Client: An aspartate in a target loop meets two of my antibody's heavy-chain loops at once. The target is a bacterial FeS cluster biogenesis domain-containing protein.

Its sequence is: MHIQFTDEAGKLLDGLMADSGRSVLRLEYDTDDCGCGVHGVPLMRLDDKTDPADMHVESDRYTVVMNGEQSLFFRKNMTVEVFKGAFRLKSDEGILNPVISVKQVKEKAEVL

My starting Fv, numbered sequentially along each chain, is: VH: QVQLVQSGAEVKKPGASVKVSCKASGYTFTFSTMHWVRQAPGQGLEWIGKINPKDGSTHFNQKFEDRATLTVDRSTSTVYMELSSLRSEDTAVYYCAKMLSSALFYWGQGTTVTVSS VL: DIQMTQSPSSLSASVGDRVTITCRTSGNVVNRLAWYQQKPGKAPKLLIYNANYLKDAVPSRFSGSGSGTDYTLTISSLQPEDFATYYCQHSDSLTSTFGGGTKVEIK

Modelled complex:
């Protein structure tokens, strides 16, 4: 499984990583909207570390990880680009998420 | 298994050009950038530039921008590095290397280029 | 562009010594820093990526640490095969830069 970043996406992510001090990208499939696994959305988020159980997604730019059980919601070959100031996640087979906001990428998944 | 196999040693005169090849195997060629690094005798590593085989886009160290050219042949999974207007200071070992996670995980065996008058 | 200052440029050490090599960057590289080992006549070999991730099959006596602009490669107990030159490297979305190198020699 592979993910590429356009130069524009890389420049934007490099900046977000510098601002936050986090250098890992985590791919997530968010199902919170419907409570079922069929209608969720693929997302990406900054993280500061990996876990031993993580599945690694090959990338030349970044360390990219995900929950391996969610890999079915992604594609073998993916590209992240910038469109109208937000990220777009696409694959060989089409667009997986047309809008991933900079704000969403920056949010921590904090649980107290 | 990733392999990067480079063309053989070259001897050139000042003012000539050299073209070094790097044939990739063991991964999908268009999914990773290919980088070029050189090392003059007794010197450190010097990054020359990179090419994205998917779209052919390139970026160079400013030092080489006006003399270096990177191209790809997708049908043979091969990257070419051409350096023009050679000087004796260009005598070095030239490496191709595949990037992963912002690091050069896989290296070619190196190609010695000697520029002598 | 990020400039890389690697120190020392050379050091002499004995087998069993703890060796520390530093790499200072001109701006925050956010742990996107790699360490390489190179022996004469050989291509460089990646040891550590993303500041502190050990590449598979690299001995655990090698470790990376640091953040922001200051990074360190440590060899906890120097072995005969560790006499080599070490390089740090940073890559951003466009370019890449190597440090000047540190030659580790037998005392």
């Amino acid at each position: 499984m592979h993910i590429q970043f356009t130069d524009e996406a890389g420049k934007l992510l490099d900046g977000l990583m510098a601002d936050s001090g986090r250098s890992v990208l985590r791919l997530e499939y968010d199902t919170d909207d419907c409570g079922c696994g069929v209608h969720g959305v693929p997302l990406m988020r900054l993280d500061d570390k990996t876990d031993p159980a993580d599945m690694h997604v090959e990338s030349d730019r970044y360390t990219v990880v995900m929950n391996g059980e969610q890999s079915l919601f992604f594609r073998k070959n993916m590209t992240v680009e910038v469109f109208k100031g937000a990220f777009r996640l696409k694959s060989d087979e089409g667009i997986l998420n047309p809008v991933i906001s900079v704000k969403q990428v920056k949010e921590k998944a904090e649980v107290l | 298994q990733v392999q990067l196999v480079q063309s053989g040693a070259e001897v050139k005169k000042p003012g000539a050009s050299v073209k070094v090849s790097c044939k990739a195997s063991g991964y999908t060629f268009t999914f990773s950038t290919m980088h070029w690094v050189r090392q003059a005798p007794g010197q450190g590593l010097e990054w020359i530039g990179k090419i994205n085989p998917k779209d052919g886009s390139t970026h160079f160290n400013q030092k080489f921008e006006d003399r270096a050219t990177l191209t790809v042949d997708r049908s043979t999974s091969t990257v070419y590095m051409e350096l023009s207007s050679l000087r004796s200071e260009d005598t070095a070992v030239y490496y191709c290397a595949k990037m992963l996670s912002s690091a050069l995980f896989y290296w070619g065996q190196g190609t010695t280029v000697t520029v002598s008058s | 562009d990020i400039q890389m200052t690697q120190s020392p440029s050379s050091l002499s050490a004995s087998v069993g010594d703890r060796v520390t090599i530093t790499c200072r960057t001109s701006g925050n590289v956010v742990n996107r820093l790699a360490w390489y080992q190179q022996k004469p006549g050989k291509a460089p070999k990646l040891l550590i990526y993303n500041a502190n991730y050990l590449k598979d099959a690299v001995p655990s006596r090698f470790s990376g640490s640091g953040s922001g602009t200051d990074y360190t490669l440590t060899i906890s107990s120097l072995q005969p095969e560790d006499f080599a030159t070490y390089y740090c490297q940073h890559s951003d979305s466009l370019t890449s830069t190597f440090g000047g190198g540190t030659k580790v020699e037998i005392k």

Consultant: That is the target's D60, held by heavy-chain T33 and the backbone of CDR-H3. The light chain meets a target helix around D14. Every structure and verdict here is a prediction of interface quality, untested by experiment. Each round is compared with the incumbent, the best design so far.

Client: What about heavy-chain S to P at position 101, with light-chain R to Q at position 32?

Consultant: The predicted effect is strongly negative. No reliable pose emerges. Heavy-chain S101 pairs its backbone with the target's S59 and D60, and light-chain R32 forms a salt bridge with target D14. Proline lacks an amide hydrogen and glutamine lacks charge, so either could hurt.

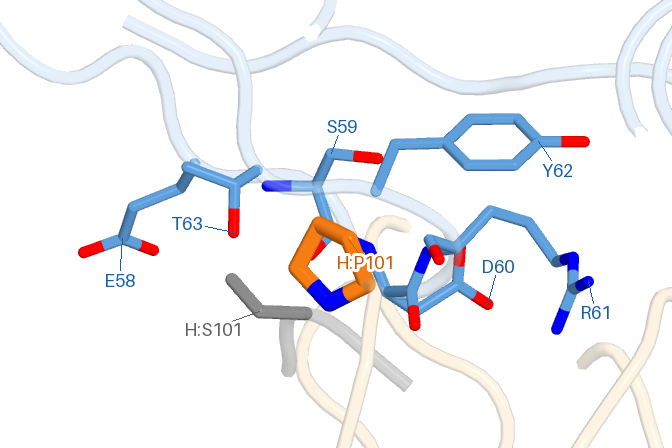
Heavy-chain S to P at position 101, overlaid on the earlier pose near target E58 to T63, with the old side chain gray, the new orange and the target blue. The close-ups each come from a single predicted structure, whose polar contacts are dashed; the text goes by what most predictions agree on, which may be fewer bonds.

Client: And heavy-chain S to N at position 32, with S to T at position 102?

Consultant: This is far less likely to bind, by the model, and again cannot be placed confidently. Heavy-chain S32 only grazes the target, whereas S102 hydrogen-bonds to the backbone of target D60 and R61. Crowding by either larger residue is plausible.

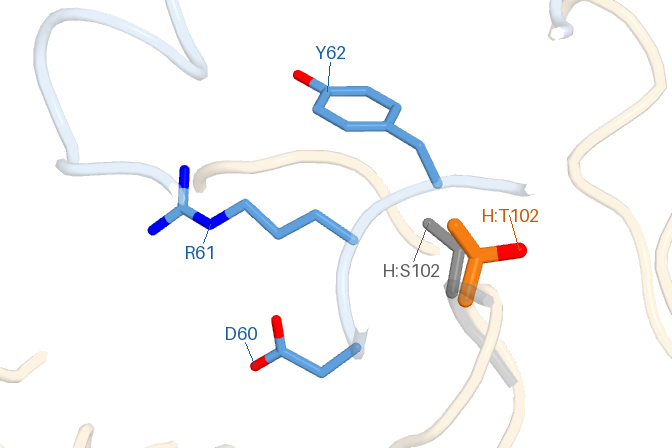
Heavy-chain S to T at position 102, beside target D60, R61 and Y62.

Client: Suppose heavy-chain S to N at position 101 accompanies light-chain R to Q at position 32?

Consultant: The pair is predicted to be neutral. Asparagine keeps backbone pairing with target S59, though not D60, and glutamine trades the D14 salt bridge for a hydrogen bond. That tolerance points toward proline as the earlier problem.

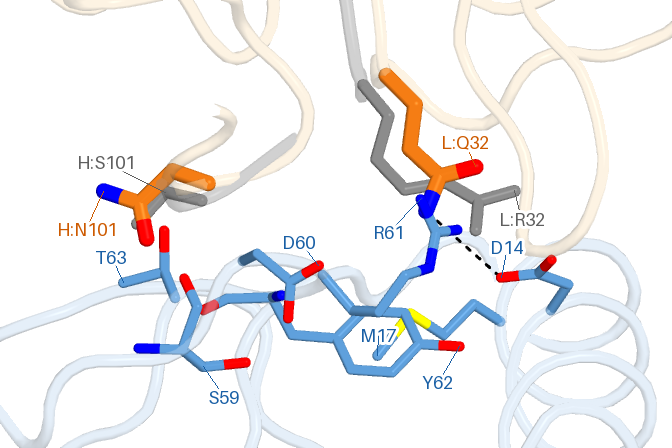
Heavy-chain S to N at position 101 and light-chain R to Q at position 32, with target D14, S59 and D60.

Client: How about light-chain S to Y at position 91 and D to V at position 92?

Consultant: The predicted effect is negative. Neither CDR-L3 position has much target contact, before or after. Neighboring S93, however, loses its packing on target G10 and a hydrogen bond to D14, suggesting a disturbed loop.

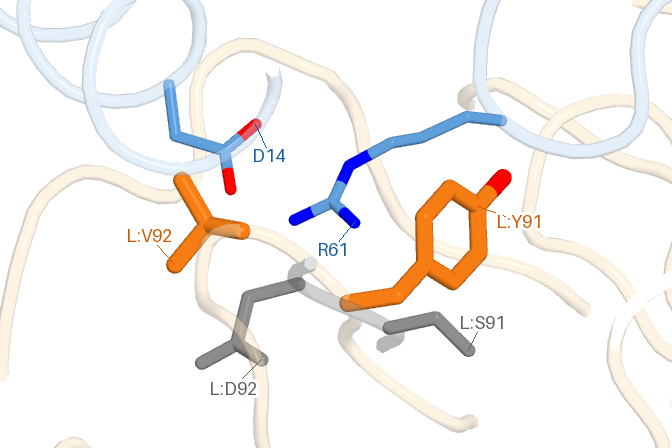
Light-chain S to Y at position 91 and D to V at position 92, near target D14 and R61.

Client: Light-chain Y to H at position 49, plus Y to F at position 53?

Consultant: Binding is about as likely as before, by the model. The framework histidine merely brushes target T63. Phenylalanine preserves the ring against target T50 and also reaches T63, so the hydroxyl seems dispensable.

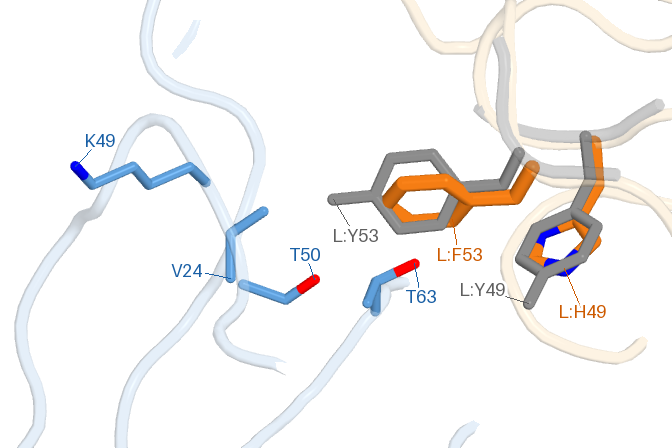
Light-chain Y to H at position 49 and Y to F at position 53, near target T50 and T63.

Client: What if heavy-chain S to N at position 101 comes with light-chain S to A at position 93?

Consultant: This is predicted to be strongly beneficial, and becomes the incumbent. Asparagine retains backbone pairing with target S59 and D60. Alanine gives up the hydroxyl's bond to target D14 but keeps the backbone one, packing against K11 as well as G10. A methyl may suit that helix face. Heavy-chain K50 also gains a salt bridge to target D7.

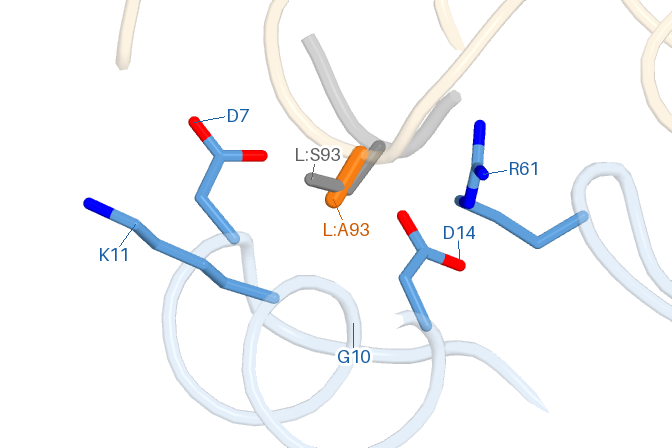
Light-chain S to A at position 93, beside target G10, K11 and D14.

Client: Then heavy-chain F to Y at position 31, with light-chain A to S at position 93?

Consultant: The design is less likely to bind, by the model. Tyrosine matches phenylalanine's contacts with target H2 and N77, while serine restores the D14 hydrogen bond and adds contact with R61. The contacts don't explain the decline, though it fits a preference for alanine.

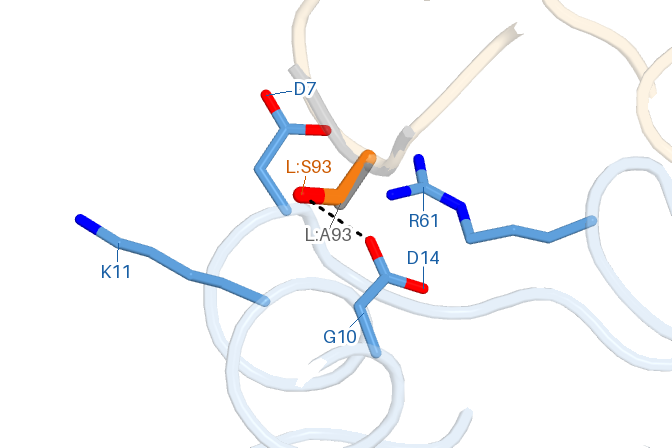
Light-chain A to S at position 93, near target G10, K11, D14 and R61.

Client: And heavy-chain F to L at position 31, with light-chain D to W at position 92?

Consultant: Together they are predicted to be deleterious. Leucine packs on target H2 and Q4, losing N77 and the backbone bond to H2. Tryptophan leans on target D14 and A18, but the position's backbone bond to R61 disappears. So does heavy-chain K50's salt bridge, perhaps reflecting a shifted fit.

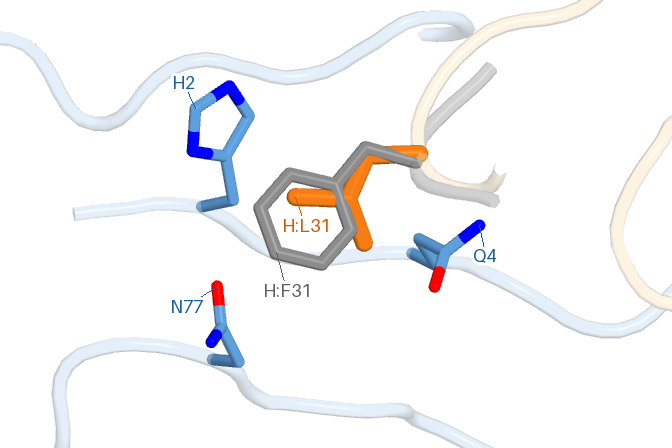
Heavy-chain F to L at position 31, with target H2, Q4 and N77.

Client: Consider heavy-chain S to N at position 57, M to Q at position 99 and S to G at position 102.

Consultant: The predicted effect is positive, and all three enter the incumbent. Methionine only packs against target D60, whereas glutamine also hydrogen-bonds to its side chain and backbone. Glycine pairs with the backbone of target D60 and R61, while asparagine just skims D7. A polar partner plausibly suits the aspartate, but no edit is isolated.

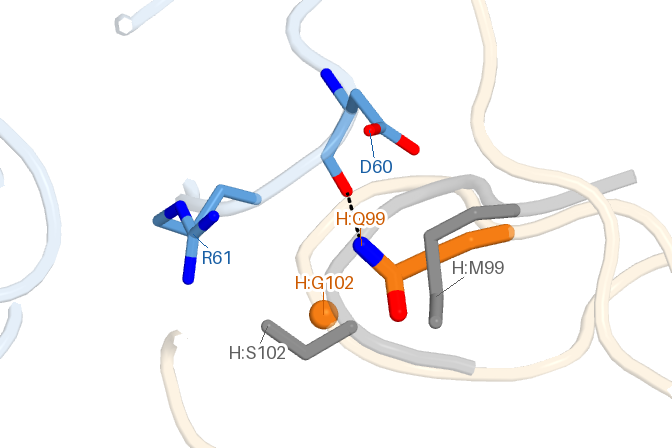
Heavy-chain M to Q at position 99 and S to G at position 102, beside target D60 and R61.

Client: What about light-chain N to M at position 28, V to Y at position 30 and R to S at position 32?

Consultant: These are predicted to be strongly deleterious. Methionine loses a faint contact with target A18. Tyrosine reaches target D14 but gives up valine's packing on G21 and R22 and its backbone bond to S23. Serine appears too short to replace arginine's salt bridge and packing.

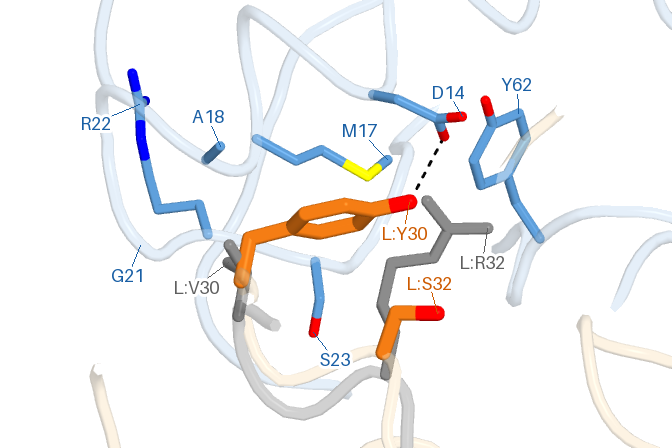
Light-chain V to Y at position 30 and R to S at position 32, near target D14, M17 and S23.

Client: Light-chain D to P at position 92, with T to S at position 95?

Consultant: This is more likely to bind, by the model, and takes over as incumbent. Proline removes a negative charge beside target D14, position 95 stays clear of the target, and light-chain L94 regains contact with target D7. Reduced repulsion may help, but valine and tryptophan remove that charge in losing designs, so loop shape could matter too.

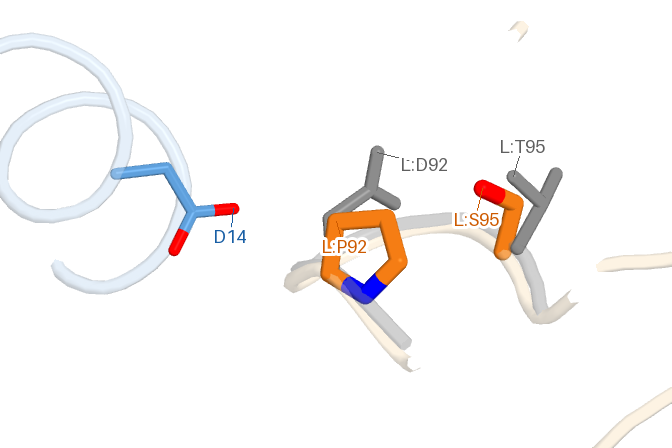
Light-chain D to P at position 92 and T to S at position 95, with target D14.

Client: How about heavy-chain G to D at position 102, with light-chain V to L at position 30 and L to S at position 94?

Consultant: The predicted effect is sharply negative. Aspartate loses backbone pairing with target R61 and, despite a new bond to Y62, brings acid near D60. Leucine loses target A18, R22 and the S23 backbone bond, and serine leaves D7. Any of these could contribute.

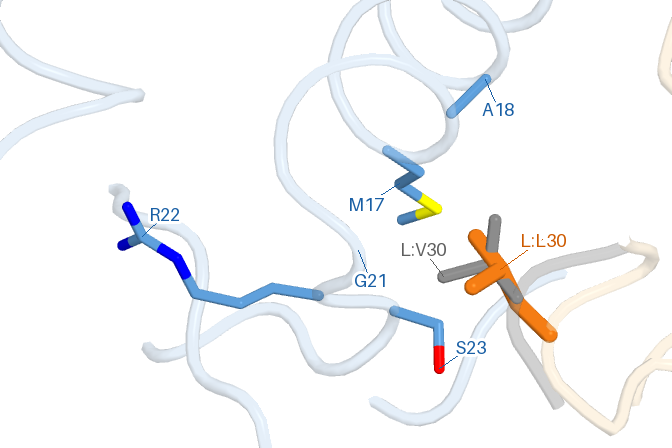
Light-chain V to L at position 30, near target M17, A18, G21, R22 and S23.

Client: And heavy-chain F to L at position 31, with light-chain R to W at position 32?

Consultant: Binding becomes far less likely, by the model. Leucine again forfeits the backbone bond to target H2. Tryptophan packs on target D14, M17 and Y62 without arginine's salt bridge, and light-chain V30 loses its bond to S23. Bulk seems a poor substitute for a polar partner to D14.

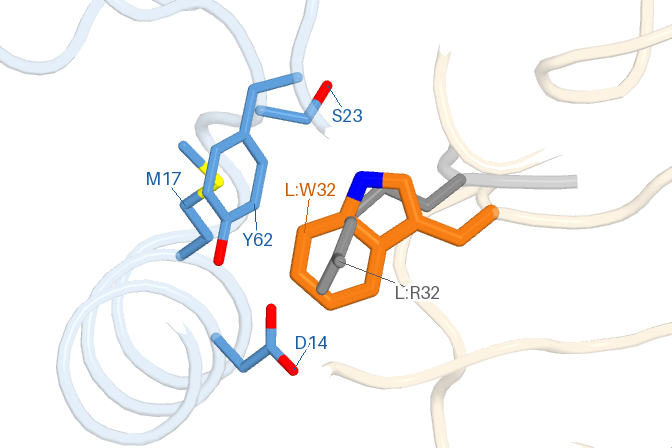
Light-chain R to W at position 32, with target D14, M17, S23 and Y62.

Client: Heavy-chain F to W at position 31, with light-chain N to T at position 50 and Y to A at position 53?

Consultant: The combination is predicted to be neutral. Tryptophan keeps the target H2 contacts and adds N77. The light-chain edits surrender hydrogen bonds to target T63 and T50, so CDR-L2 may be secondary, unless tryptophan compensates.

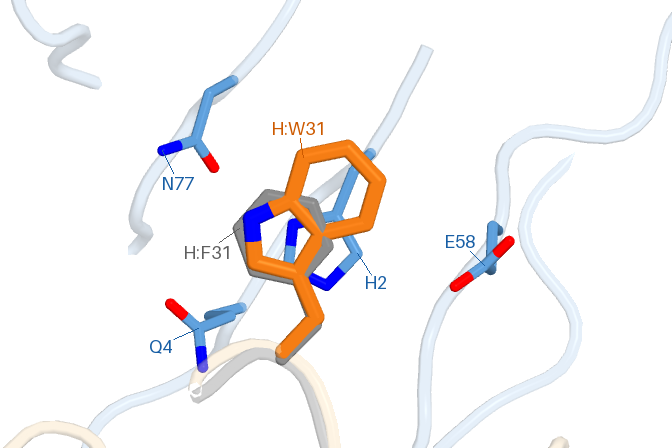
Heavy-chain F to W at position 31, near target H2, Q4, E58 and N77.

Client: What of heavy-chain F to Y at position 31, with light-chain N to R at position 31?

Consultant: The predicted effect is negligible, and the incumbent stays. Tyrosine keeps the hold on target H2 and hydrogen-bonds to N77. Arginine trades a glancing contact with target S23 for a bond to the D48 backbone. Extra hydrogen bonds need not bring gains.

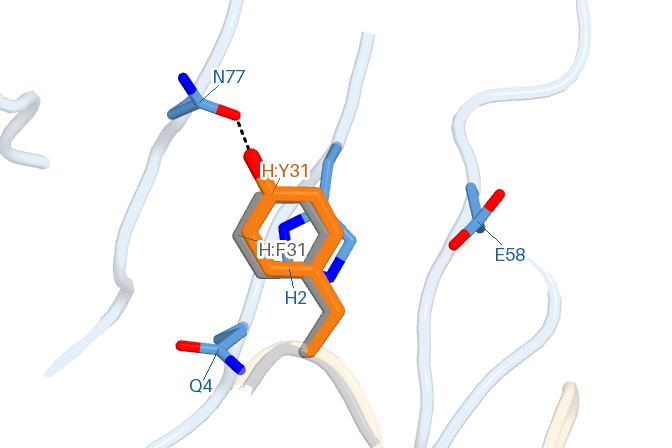
Heavy-chain F to Y at position 31, near target H2, Q4, E58 and N77.

Client: And heavy-chain T to Y at position 30, with H to R at position 59?

Consultant: They are predicted to be deleterious. Tyrosine keeps the backbone bond to target Q4, but arginine, despite its complementary charge, loses histidine's hydrogen bond to D7. Heavy-chain Q99 also loses a bond to target D60, though that happens in a neutral round too, leaving the cause uncertain.

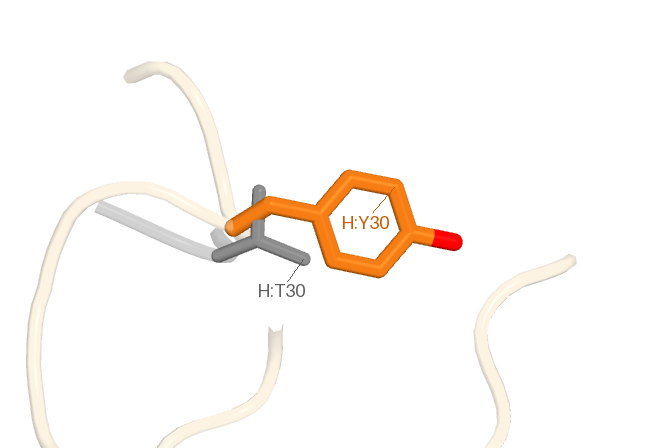
Heavy-chain S to Y is not involved; shown is heavy-chain T to Y at position 30, with no target residue close enough to draw.

Client: Which design comes out best?

Consultant: The incumbent carrying heavy-chain N57, Q99, N101 and G102 with light-chain P92, A93 and S95. It is far more likely to bind than the start, by the model, with a confidently predicted interface.

Its sequence is: VH: QVQLVQSGAEVKKPGASVKVSCKASGYTFTFSTMHWVRQAPGQGLEWIGKINPKDGNTHFNQKFEDRATLTVDRSTSTVYMELSSLRSEDTAVYYCAKQLNGALFYWGQGTTVTVSS VL: DIQMTQSPSSLSASVGDRVTITCRTSGNVVNRLAWYQQKPGKAPKLLIYNANYLKDAVPSRFSGSGSGTDYTLTISSLQPEDFATYYCQHSPALSSTFGGGTKVEIK

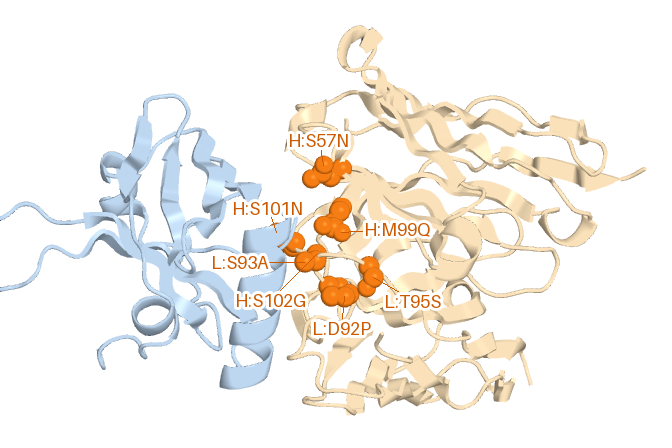
The final complex, with the target pale blue, the binder pale orange and changed side chains as orange spheres.

Client: So what does this target want?

Consultant: The predictions favor backbone pairing with its S59 to R61 loop, through heavy-chain N101 and a small residue at 102, with polar T33 and Q99 around D60. Against the target helix, they favor light-chain V30, a hydrogen-bond donor such as R32 for D14, and P92 beside a small A93. Target H2 suits an aromatic at heavy-chain 31, while D7 is served by heavy-chain N57 and H59 and light-chain L94.

Because the edits come in groups, individual blame is tentative. Still, the predictions argue against proline at heavy-chain 101, threonine or aspartate at 102 and leucine at 31, and against larger residues at light-chain 30 or serine or tryptophan at light-chain 32.